How can an antibody grip a surface where charges of both signs sit among greasy side chains? Burying a hydrophobic group usually helps, but burying a charge is costly unless it finds a partner. That is the problem at this site on a CdiI immunity protein domain-containing protein from Acidobacteriota. All structures and binding effects here are computed, not measured.

The target: MLKRRAAVKKRYGRFFDQVSEILFRNDPIGINFEDNTDEYEPEVETILPRLSECNSHEDVLLVVHEEFRKWFNGDAGPRTNYTRISQEIWDAWQRSELKSKTWQ

The starting antibody Fv: VH: QVQLLESGGGLVQPGGSLRLSCAASGFTFSSLNMSWVRQAPGKGLEWVSGIEPDGDTTYYADSVKGRFTISRDNSKNTLYLQMNSLRAEDTAVYYCARLATRGRNAEDSNYWGQGTLVTVSS VL: QSVLTQPPSASGTPGQRVTISCSGSSSDIYVDYVSWYQQLPGTAPKLLIYKNKARASGVPDRFSGSKSGTSASLAISGLQSEDEADYYCSAKDPDIRGDVFGGGTKLTVL

Predicted structure:
Amino acid sequence: MLKRRAAVKKRYGRFFDQVSEILFRNDPIGINFEDNTDEYEPEVETILPRLSECNSHEDVLLVVHEEFRKWFNGDAGPRTNYTRISQEIWDAWQRSELKSKTWQ
Amino acid sequence: QVQLLESGGGLVQPGGSLRLSCAASGFTFSSLNMSWVRQAPGKGLEWVSGIEPDGDTTYYADSVKGRFTISRDNSKNTLYLQMNSLRAEDTAVYYCARLATRGRNAEDSNYWGQGTLVTVSS
Amino acid sequence: QSVLTQPPSASGTPGQRVTISCSGSSSDIYVDYVSWYQQLPGTAPKLLIYKNKARASGVPDRFSGSKSGTSASLAISGLQSEDEADYYCSAKDPDIRGDVFGGGTKLTVL
Repeated sequence: MLKRRAAVKKRYGRFFDQVSEILFRNDPIGINFEDNTDEYEPEVETILPRLSECNSHEDVLLVVHEEFRKWFNGDAGPRTNYTRISQEIWDAWQRSELKSKTWQ
Repeated sequence: QVQLLESGGGLVQPGGSLRLSCAASGFTFSSLNMSWVRQAPGKGLEWVSGIEPDGDTTYYADSVKGRFTISRDNSKNTLYLQMNSLRAEDTAVYYCARLATRGRNAEDSNYWGQGTLVTVSS
Repeated sequence: QSVLTQPPSASGTPGQRVTISCSGSSSDIYVDYVSWYQQLPGTAPKLLIYKNKARASGVPDRFSGSKSGTSASLAISGLQSEDEADYYCSAKDPDIRGDVFGGGTKLTVL
């Protein structure tokens, strides 16, 4: 199976970088060493395609935590660790124009 | 103090079955993800399967999916691997392992057993 | 067979720095959340590096990890004869919710 990070970066443009910054700053996995700003790009890659399914902050919280569980299983920690992250992503998603675009 | 001890390996014909066991001691087995990793003679490491503490959430490499079943009995501190429909390419030393986690609460702990040899040959 | 590619061998002389690479087997395959293991002959593997560059407890700081896009590296500075071993990278694969290992690199200290 091919990884699709480049395609997701192209499809979501600047929004990819916004979500990457949100994850890096909040650092839910404890890998922020200050100079490795791309460390959360794997999670951004798997979260962004699912945002079109979301109709609330709570939907985003479930998606974000689920995707972290796919990467880290039980070590992702409880869902409540992702509340701020999910609110910031939801707010950024609401300000974006990506919800109405046709993508491939 | 930490010990992982695999057993149940041996010689088996293609199409046969074996069940591996791994006895754990010296750590809180019931709270940790556990894995099986194998190494064919003279070859590299291959992750085989993983299981979460609840015993219900399991994962498999594509090469064994549908043939192997991981399980655990937390009351006995024991990890299992049921191997069915064995093939020659399954010949390997099988390690029971606690692999380093990648989450927020990750520790640098690393526990591997000595391994048990499974030989699949006519 | 592995989606992660390592050189089959590497070598150096005592005191030198060597690097061992780990990359996806084709373009656009990223290596994510890399760990590095050392395996001495006849023994089980031992963790050196996890979370791309965090050192495991008791691992000397002459071992370091780094990652860039589709590639990761283990660097060993101040090479010593006891560093002669097989070295494996691993990465997370979220599609199977499991791990994949590289093919391994045999390091010889000359």

Binder residues are marked HC (heavy chain) or LC (light chain), and unmarked residues belong to the target. Numbering runs sequentially along each chain. The starting Fv is the first running best, and each design modifies the running best, replacing it only by ranking higher.

## Design 1

With isoleucine in place of HC Tyr59 and histidine in place of LC Arg97, is the complex more or less stable?

Result: Less stable, by prediction. In CDR-H2, the tyrosine lies against Asn73 and hydrogen-bonds to it, whereas isoleucine finds no lasting partner. The CDR-L3 histidine still touches Lys70, so losing the tyrosine is the likelier cost.

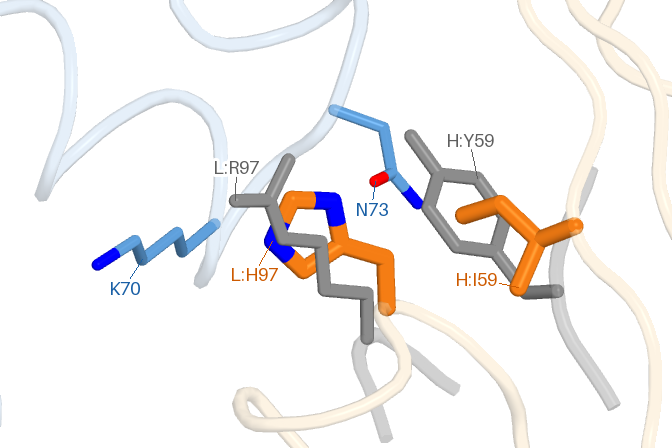
Histidine in place of LC Arg97 and isoleucine in place of HC Tyr59 (old side chains gray, new orange), with target Lys70 and Asn73 (blue). Only one of the repeated predictions is pictured each time, with dashes for its possible hydrogen bonds; only those that persist from model to model count as bonds in the text.

## Design 2

Could you say whether proline in place of HC Arg104, glutamate in place of LC Tyr30 and valine in place of LC Pro94 favor binding?

Result: No, the prediction is unfavorable. Proline cannot donate the CDR-H3 arginine's hydrogen bonds to the Asp27 and Pro28 backbone. The CDR-L1 glutamate pairs with Arg5 but approaches the like-charged Glu45, while valine retains contact with Lys70 and Trp71. The binder also shifts, obscuring each mutation's share.

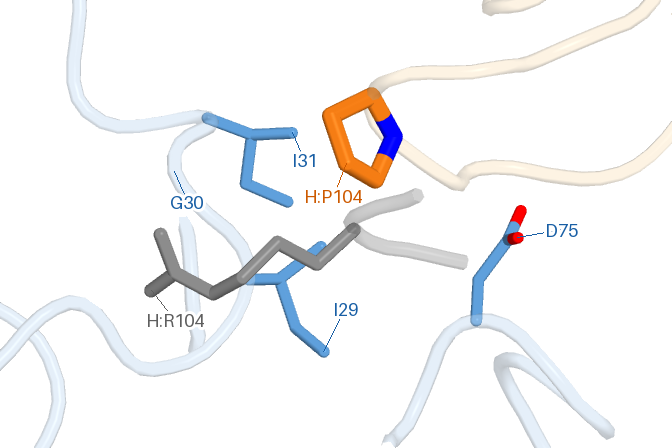
Proline in place of HC Arg104, with the old binder overlaid on the new pose, near target Ile29, Gly30, Ile31 and Asp75.

## Design 3

Does aspartate in place of HC Arg104, with tryptophan in place of LC Tyr33, weaken binding?

Result: Yes, in the model it does. Aspartate gives up the arginine's hydrogen bonds and sits near the negative Asp75. The CDR-L1 tyrosine nestles among Ile31, Pro42, Trp71 and Phe72 and hydrogen-bonds to Glu43, but in the shifted complex the bulkier tryptophan only grazes Glu39.

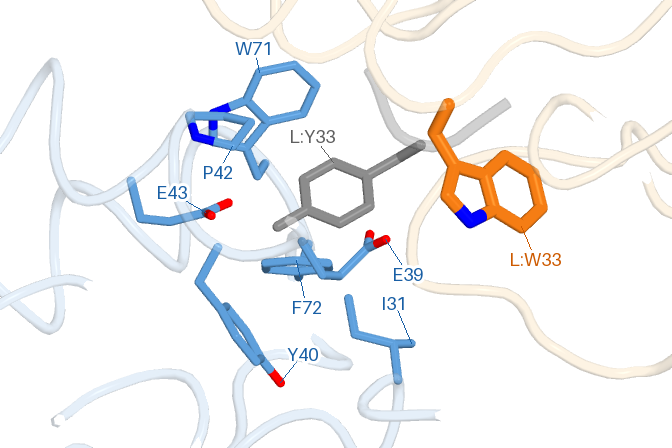
Tryptophan in place of LC Tyr33, with target Ile31, Glu39, Pro42, Glu43, Trp71 and Phe72.

## Design 4

Up, down or flat: where does binding go with threonine in place of HC Gly103 and glutamine in place of LC Tyr30?

Result: Down, as computed. Beforehand, the CDR-H3 glycine brushes Ile29 and Asp75, and the tyrosine rests against Arg5. The variant cannot be placed reliably, so its contacts offer no explanation.

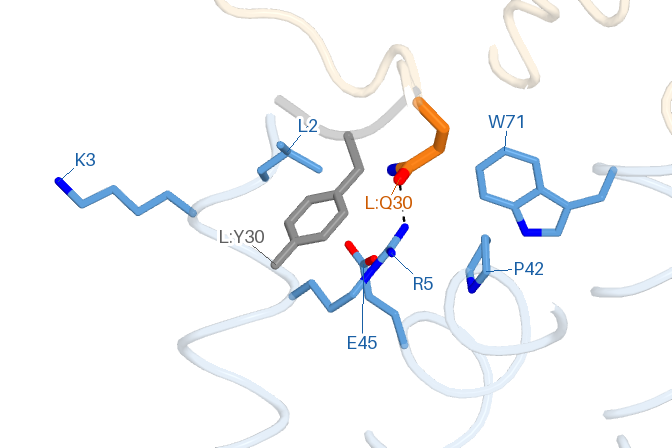
Glutamine in place of LC Tyr30, with target Leu2, Arg5, Glu45 and Trp71.

## Design 5

If we introduce threonine in place of HC Gly103 and lysine in place of LC Tyr33, does binding go down?

Result: No, predicted binding goes up, and both mutations join the running best. Threonine settles against Asp75. Lysine trades the tyrosine's broad packing for contact with Glu39 and Pro42 and hydrogen bonds to the Asp38 and Glu39 backbone. Its positive charge plausibly suits this acidic patch, though neither mutation is tested alone.

As the binder shifts, HC Arg102 forms salt bridges with Glu39 and Glu43. These also appear in designs 2 and 3, so they do not guarantee a gain.

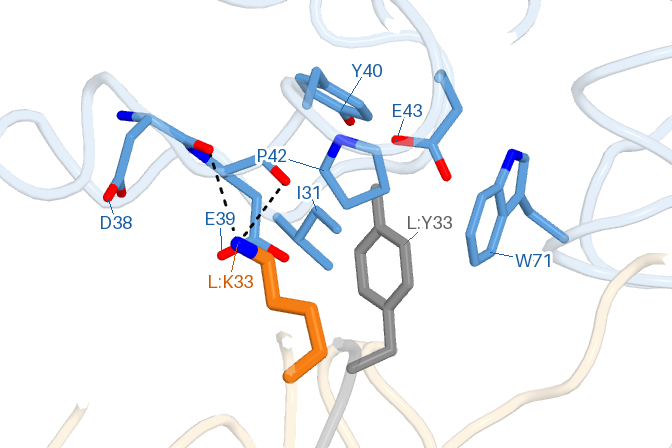
Lysine in place of LC Tyr33, with target Asp38, Glu39, Pro42 and Glu43.

## Design 6

With tyrosine in place of HC Glu52 and serine in place of both LC Asp32 and LC Asp93, is the complex more or less stable?

Result: Far less stable, by prediction. In the running best, these acids respectively pair with Arg69, pair with Arg5 and hydrogen-bond to the Met1 backbone. No dependable arrangement emerges for the variant, perhaps because neutral side chains cannot replace the salt bridges.

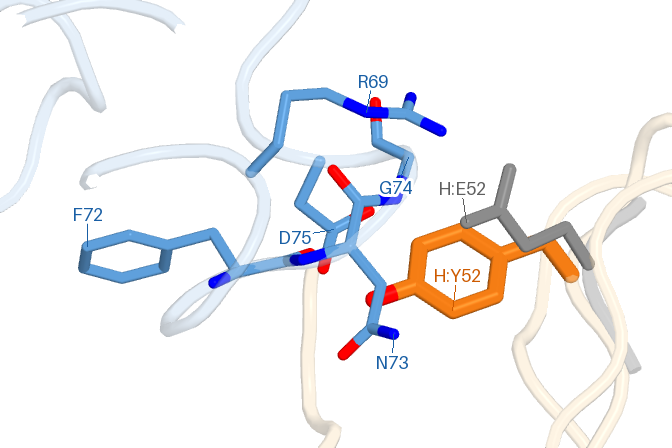
Tyrosine in place of HC Glu52, overlaid on the earlier pose, with target Arg69, Asn73 and Gly74.

## Design 7

Is proline in place of HC Glu52, with methionine in place of LC Ile29, a favorable change?

Result: No, it is computed to be strongly unfavorable. Proline removes Arg69's acidic partner and may strain CDR-H2, while methionine replaces a side chain touching Leu2. The new contacts are uncertain.

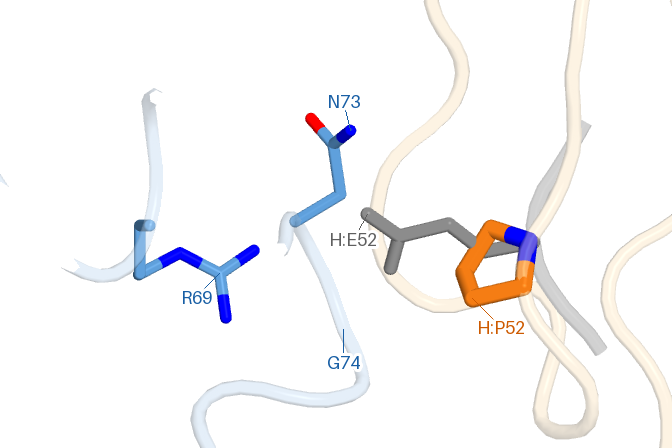
Proline in place of HC Glu52, with target Arg69, Asn73 and Gly74.

## Design 8

Does isoleucine in place of LC Tyr30, with asparagine in place of LC Asp32, weaken binding?

Result: Yes, predicted binding is far weaker. Both original residues hold Arg5. Losing a ring and a negative charge together may release it, although the variant's position is unresolved.

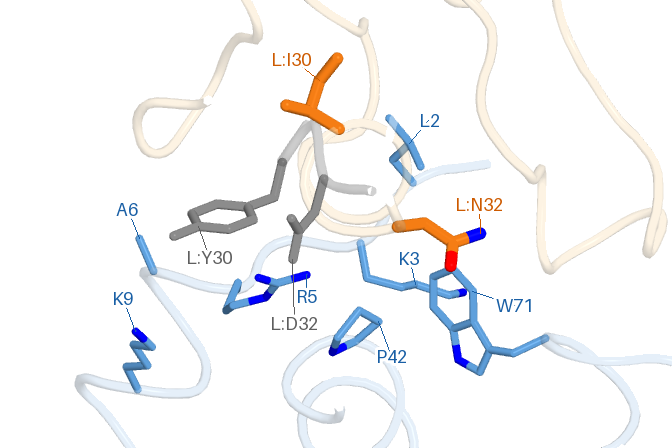
Isoleucine in place of LC Tyr30 and asparagine in place of LC Asp32, overlaid on the earlier pose, with target Arg5, Pro42 and Trp71.

## Design 9

Up, down or flat: how does binding respond to arginine in place of HC Glu52, glutamate in place of LC Asp28 and phenylalanine in place of LC Asp93?

Result: Far down, in the model. The original acids engage Arg69, Arg4 and Met1, respectively. Reversing the charge opposite Arg69 could cause repulsion, but there is no trustworthy structure to confirm it.

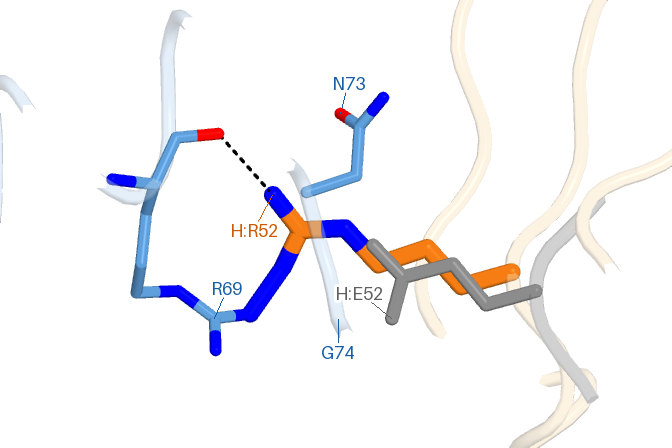
Arginine in place of HC Glu52, with target Arg69, Asn73 and Gly74.

## Design 10

If we introduce only arginine in place of LC Tyr30, does binding go down?

Result: Yes, predicted binding drops sharply. A positive side chain replaces the ring beside Arg5, and the binder's placement becomes uncertain. Repulsion is conceivable, but only as a reading of this particular sequence background.

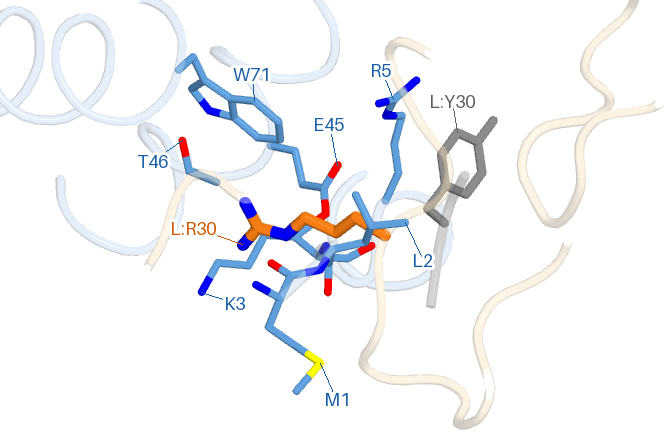
Arginine in place of LC Tyr30, overlaid on the earlier pose, with target Leu2, Arg5, Glu45 and Trp71.

## Design 11

With leucine in place of LC Pro94, is the complex more or less stable?

Result: Much less stable, as modelled. Leucine still meets Lys70 and Trp71, yet CDR-L1 loses packing against Arg4 and Arg5 and a hydrogen bond to Asp38. Proline's rigidity may help position the neighboring loop.

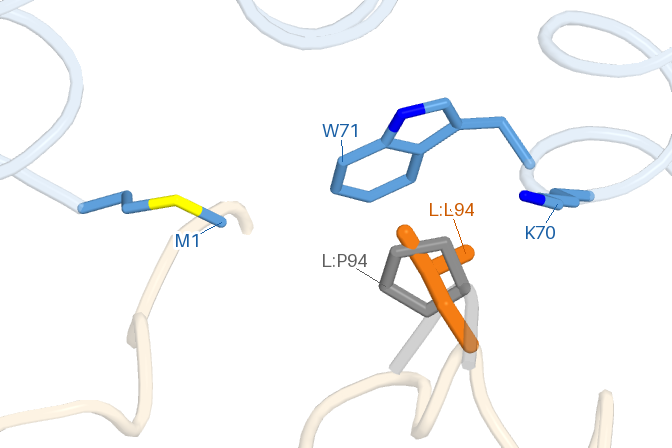
Leucine in place of LC Pro94, with target Met1, Lys70 and Trp71.

## Design 12

Would you call threonine in place of LC Asp93, with lysine in place of LC Arg97, favorable?

Result: No, the prediction is very unfavorable. Threonine loses the hydrogen bond to Met1. Lysine keeps arginine's charge but not its contacts with Lys70 and Asn73, and the binder moves. Charge alone apparently does not preserve this CDR-L3 fit.

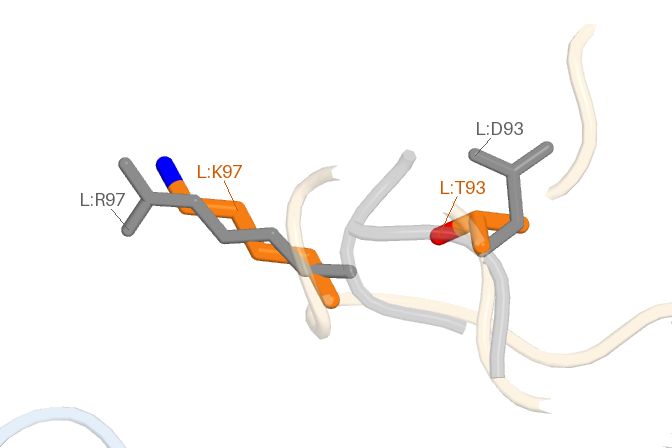
Lysine in place of LC Arg97 and threonine in place of LC Asp93, with the old binder overlaid on the new pose and no target residue near enough to draw.

## Design 13

Does glycine in place of both HC Tyr59 and LC Asp93, with phenylalanine in place of HC Arg104, weaken binding?

Result: Yes, severely, by prediction. The original residues reach Asn73, Met1 and Gly30, respectively. Glycine may loosen the loops, and phenylalanine's ring cannot replace arginine's hydrogen bond, but the new geometry is unclear.

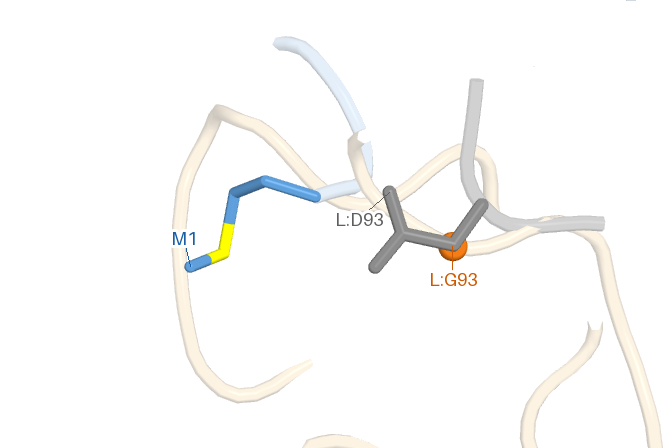
Glycine in place of LC Asp93, overlaid on the earlier pose, with target Met1.

## Design 14

Up, down or flat: what does asparagine in place of HC Thr57 do to binding?

Result: Up, as computed, so it enters the running best. Either CDR-H2 side chain only skims Arg69. Elsewhere, LC Lys51 gains a salt bridge with Glu39 while contacts with Gly74, Asp75 and Arg4 lapse. This exchange does not clearly explain the gain.

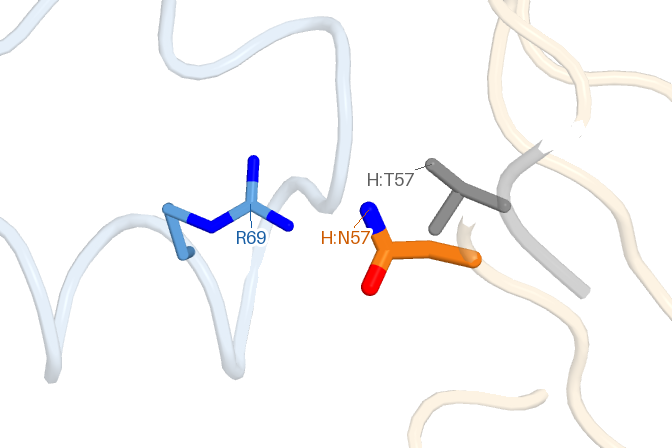
Asparagine in place of HC Thr57, with target Arg69.

## Design 15

If we introduce glycine in place of HC Tyr59, tryptophan in place of LC Asp28 and aspartate in place of LC Tyr30, does binding go down?

Result: Yes, modelled binding falls steeply. The rings against Asn73 and Arg5 disappear, and bulk replaces a small acid near Arg4. Any of these might hurt, but no reliable complex emerges to separate them.

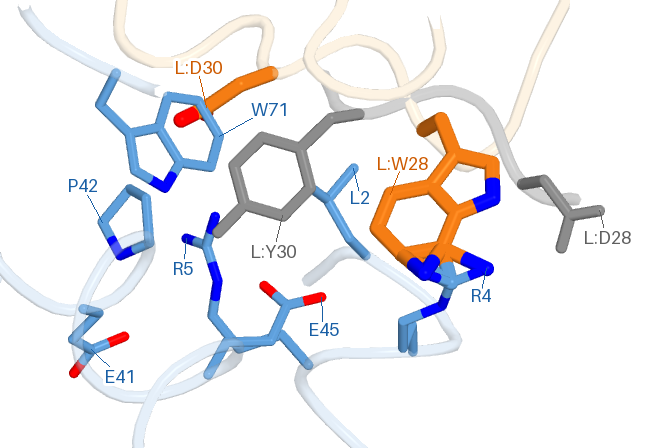
Aspartate in place of LC Tyr30 and tryptophan in place of LC Asp28, with target Arg4, Arg5 and Glu45.

## Design 16

With aspartate in place of HC Asn33, alanine in place of HC Arg102 and arginine in place of LC Tyr30, is the complex more or less stable?

Result: More stable, by prediction, and all three carry forward. The CDR-H1 aspartate keeps a hydrogen bond to the Gly74 backbone, loses the one to Phe72 and lies near the like-charged Asp75. Alanine surrenders the salt bridges with Glu39 and Glu43 and touches the hydrophobic Ile31.

In the repositioned binder, LC Arg30 pairs with Glu45 and lies along Leu2, Arg4 and Trp71, despite the positive Arg4 and Arg5. This mutation loses alone in design 10, so the heavy-chain changes made since then may allow a fit that accommodates it.

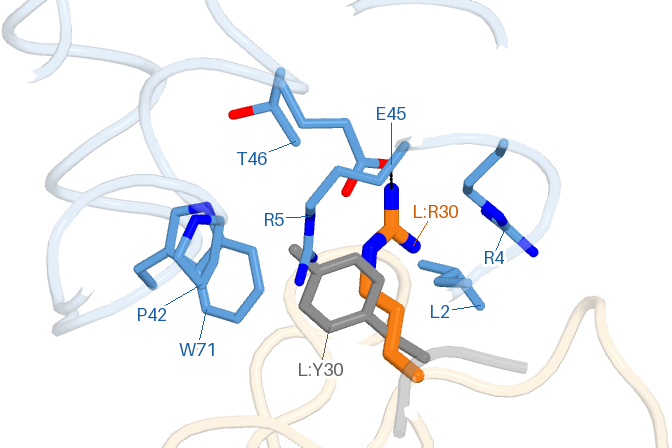
Arginine in place of LC Tyr30, with target Leu2, Arg4, Arg5, Glu45 and Trp71.

## Design 17

Could you say whether glutamate in place of LC Pro94 favors binding?

Result: No, it is predicted to be highly unfavorable. Glutamate keeps Trp71 but loses Lys70 despite their opposite charges, and CDR-L1 loses backbone hydrogen bonds to Lys3 and Arg4. Again, proline's shape seems to matter.

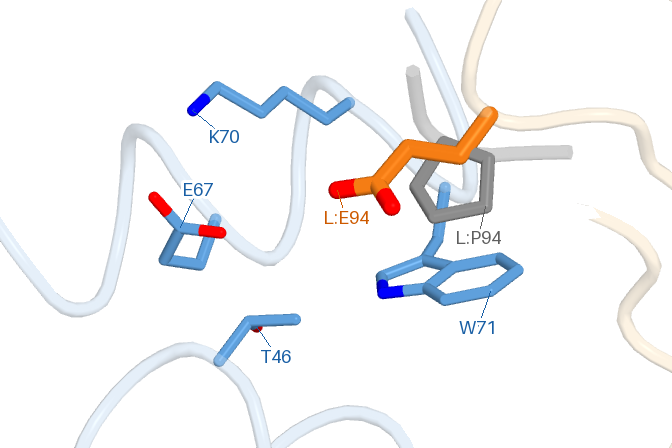
Glutamate in place of LC Pro94, with target Thr46, Glu67, Lys70 and Trp71.

## What the target asks of a binder

Design 16, which also carries the mutations of designs 5 and 14, is the overall best and is predicted to bind far better than the start.

Its sequence: VH: QVQLLESGGGLVQPGGSLRLSCAASGFTFSSLDMSWVRQAPGKGLEWVSGIEPDGDNTYYADSVKGRFTISRDNSKNTLYLQMNSLRAEDTAVYYCARLATATRNAEDSNYWGQGTLVTVSS VL: QSVLTQPPSASGTPGQRVTISCSGSSSDIRVDKVSWYQQLPGTAPKLLIYKNKARASGVPDRFSGSKSGTSASLAISGLQSEDEADYYCSAKDPDIRGDVFGGGTKLTVL

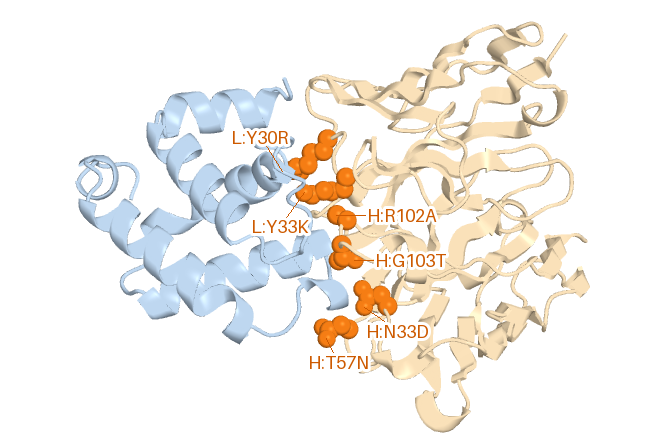
The whole final complex, with the target pale blue, the binder pale orange and side chains that differ from the start as orange spheres.

The predictions favor charges matched locally: acids at HC 52 and LC 32 for Arg69 and Arg5, and lysine at LC 33, which ends up paired with Glu39 and Glu43. Arginine at LC 30 reaches Glu45, but is favored only alongside the heavy-chain mutations.

For packing, the predictions favor proline at LC 94 against Lys70 and Trp71, arginine at LC 97 along Lys70 and Asn73, and tyrosine at HC 59 against Asn73. Compact alanine and threonine at HC 102 and HC 103 fit beside Ile31 and Ile29.

Avoid replacing LC Pro94 or removing the acids facing Arg5 and Arg69. Designs that alter HC Tyr59, HC Arg104, LC Asp93 or LC Arg97 also fare worse in the predictions, although these residues, like those acids, are only ever changed in combination.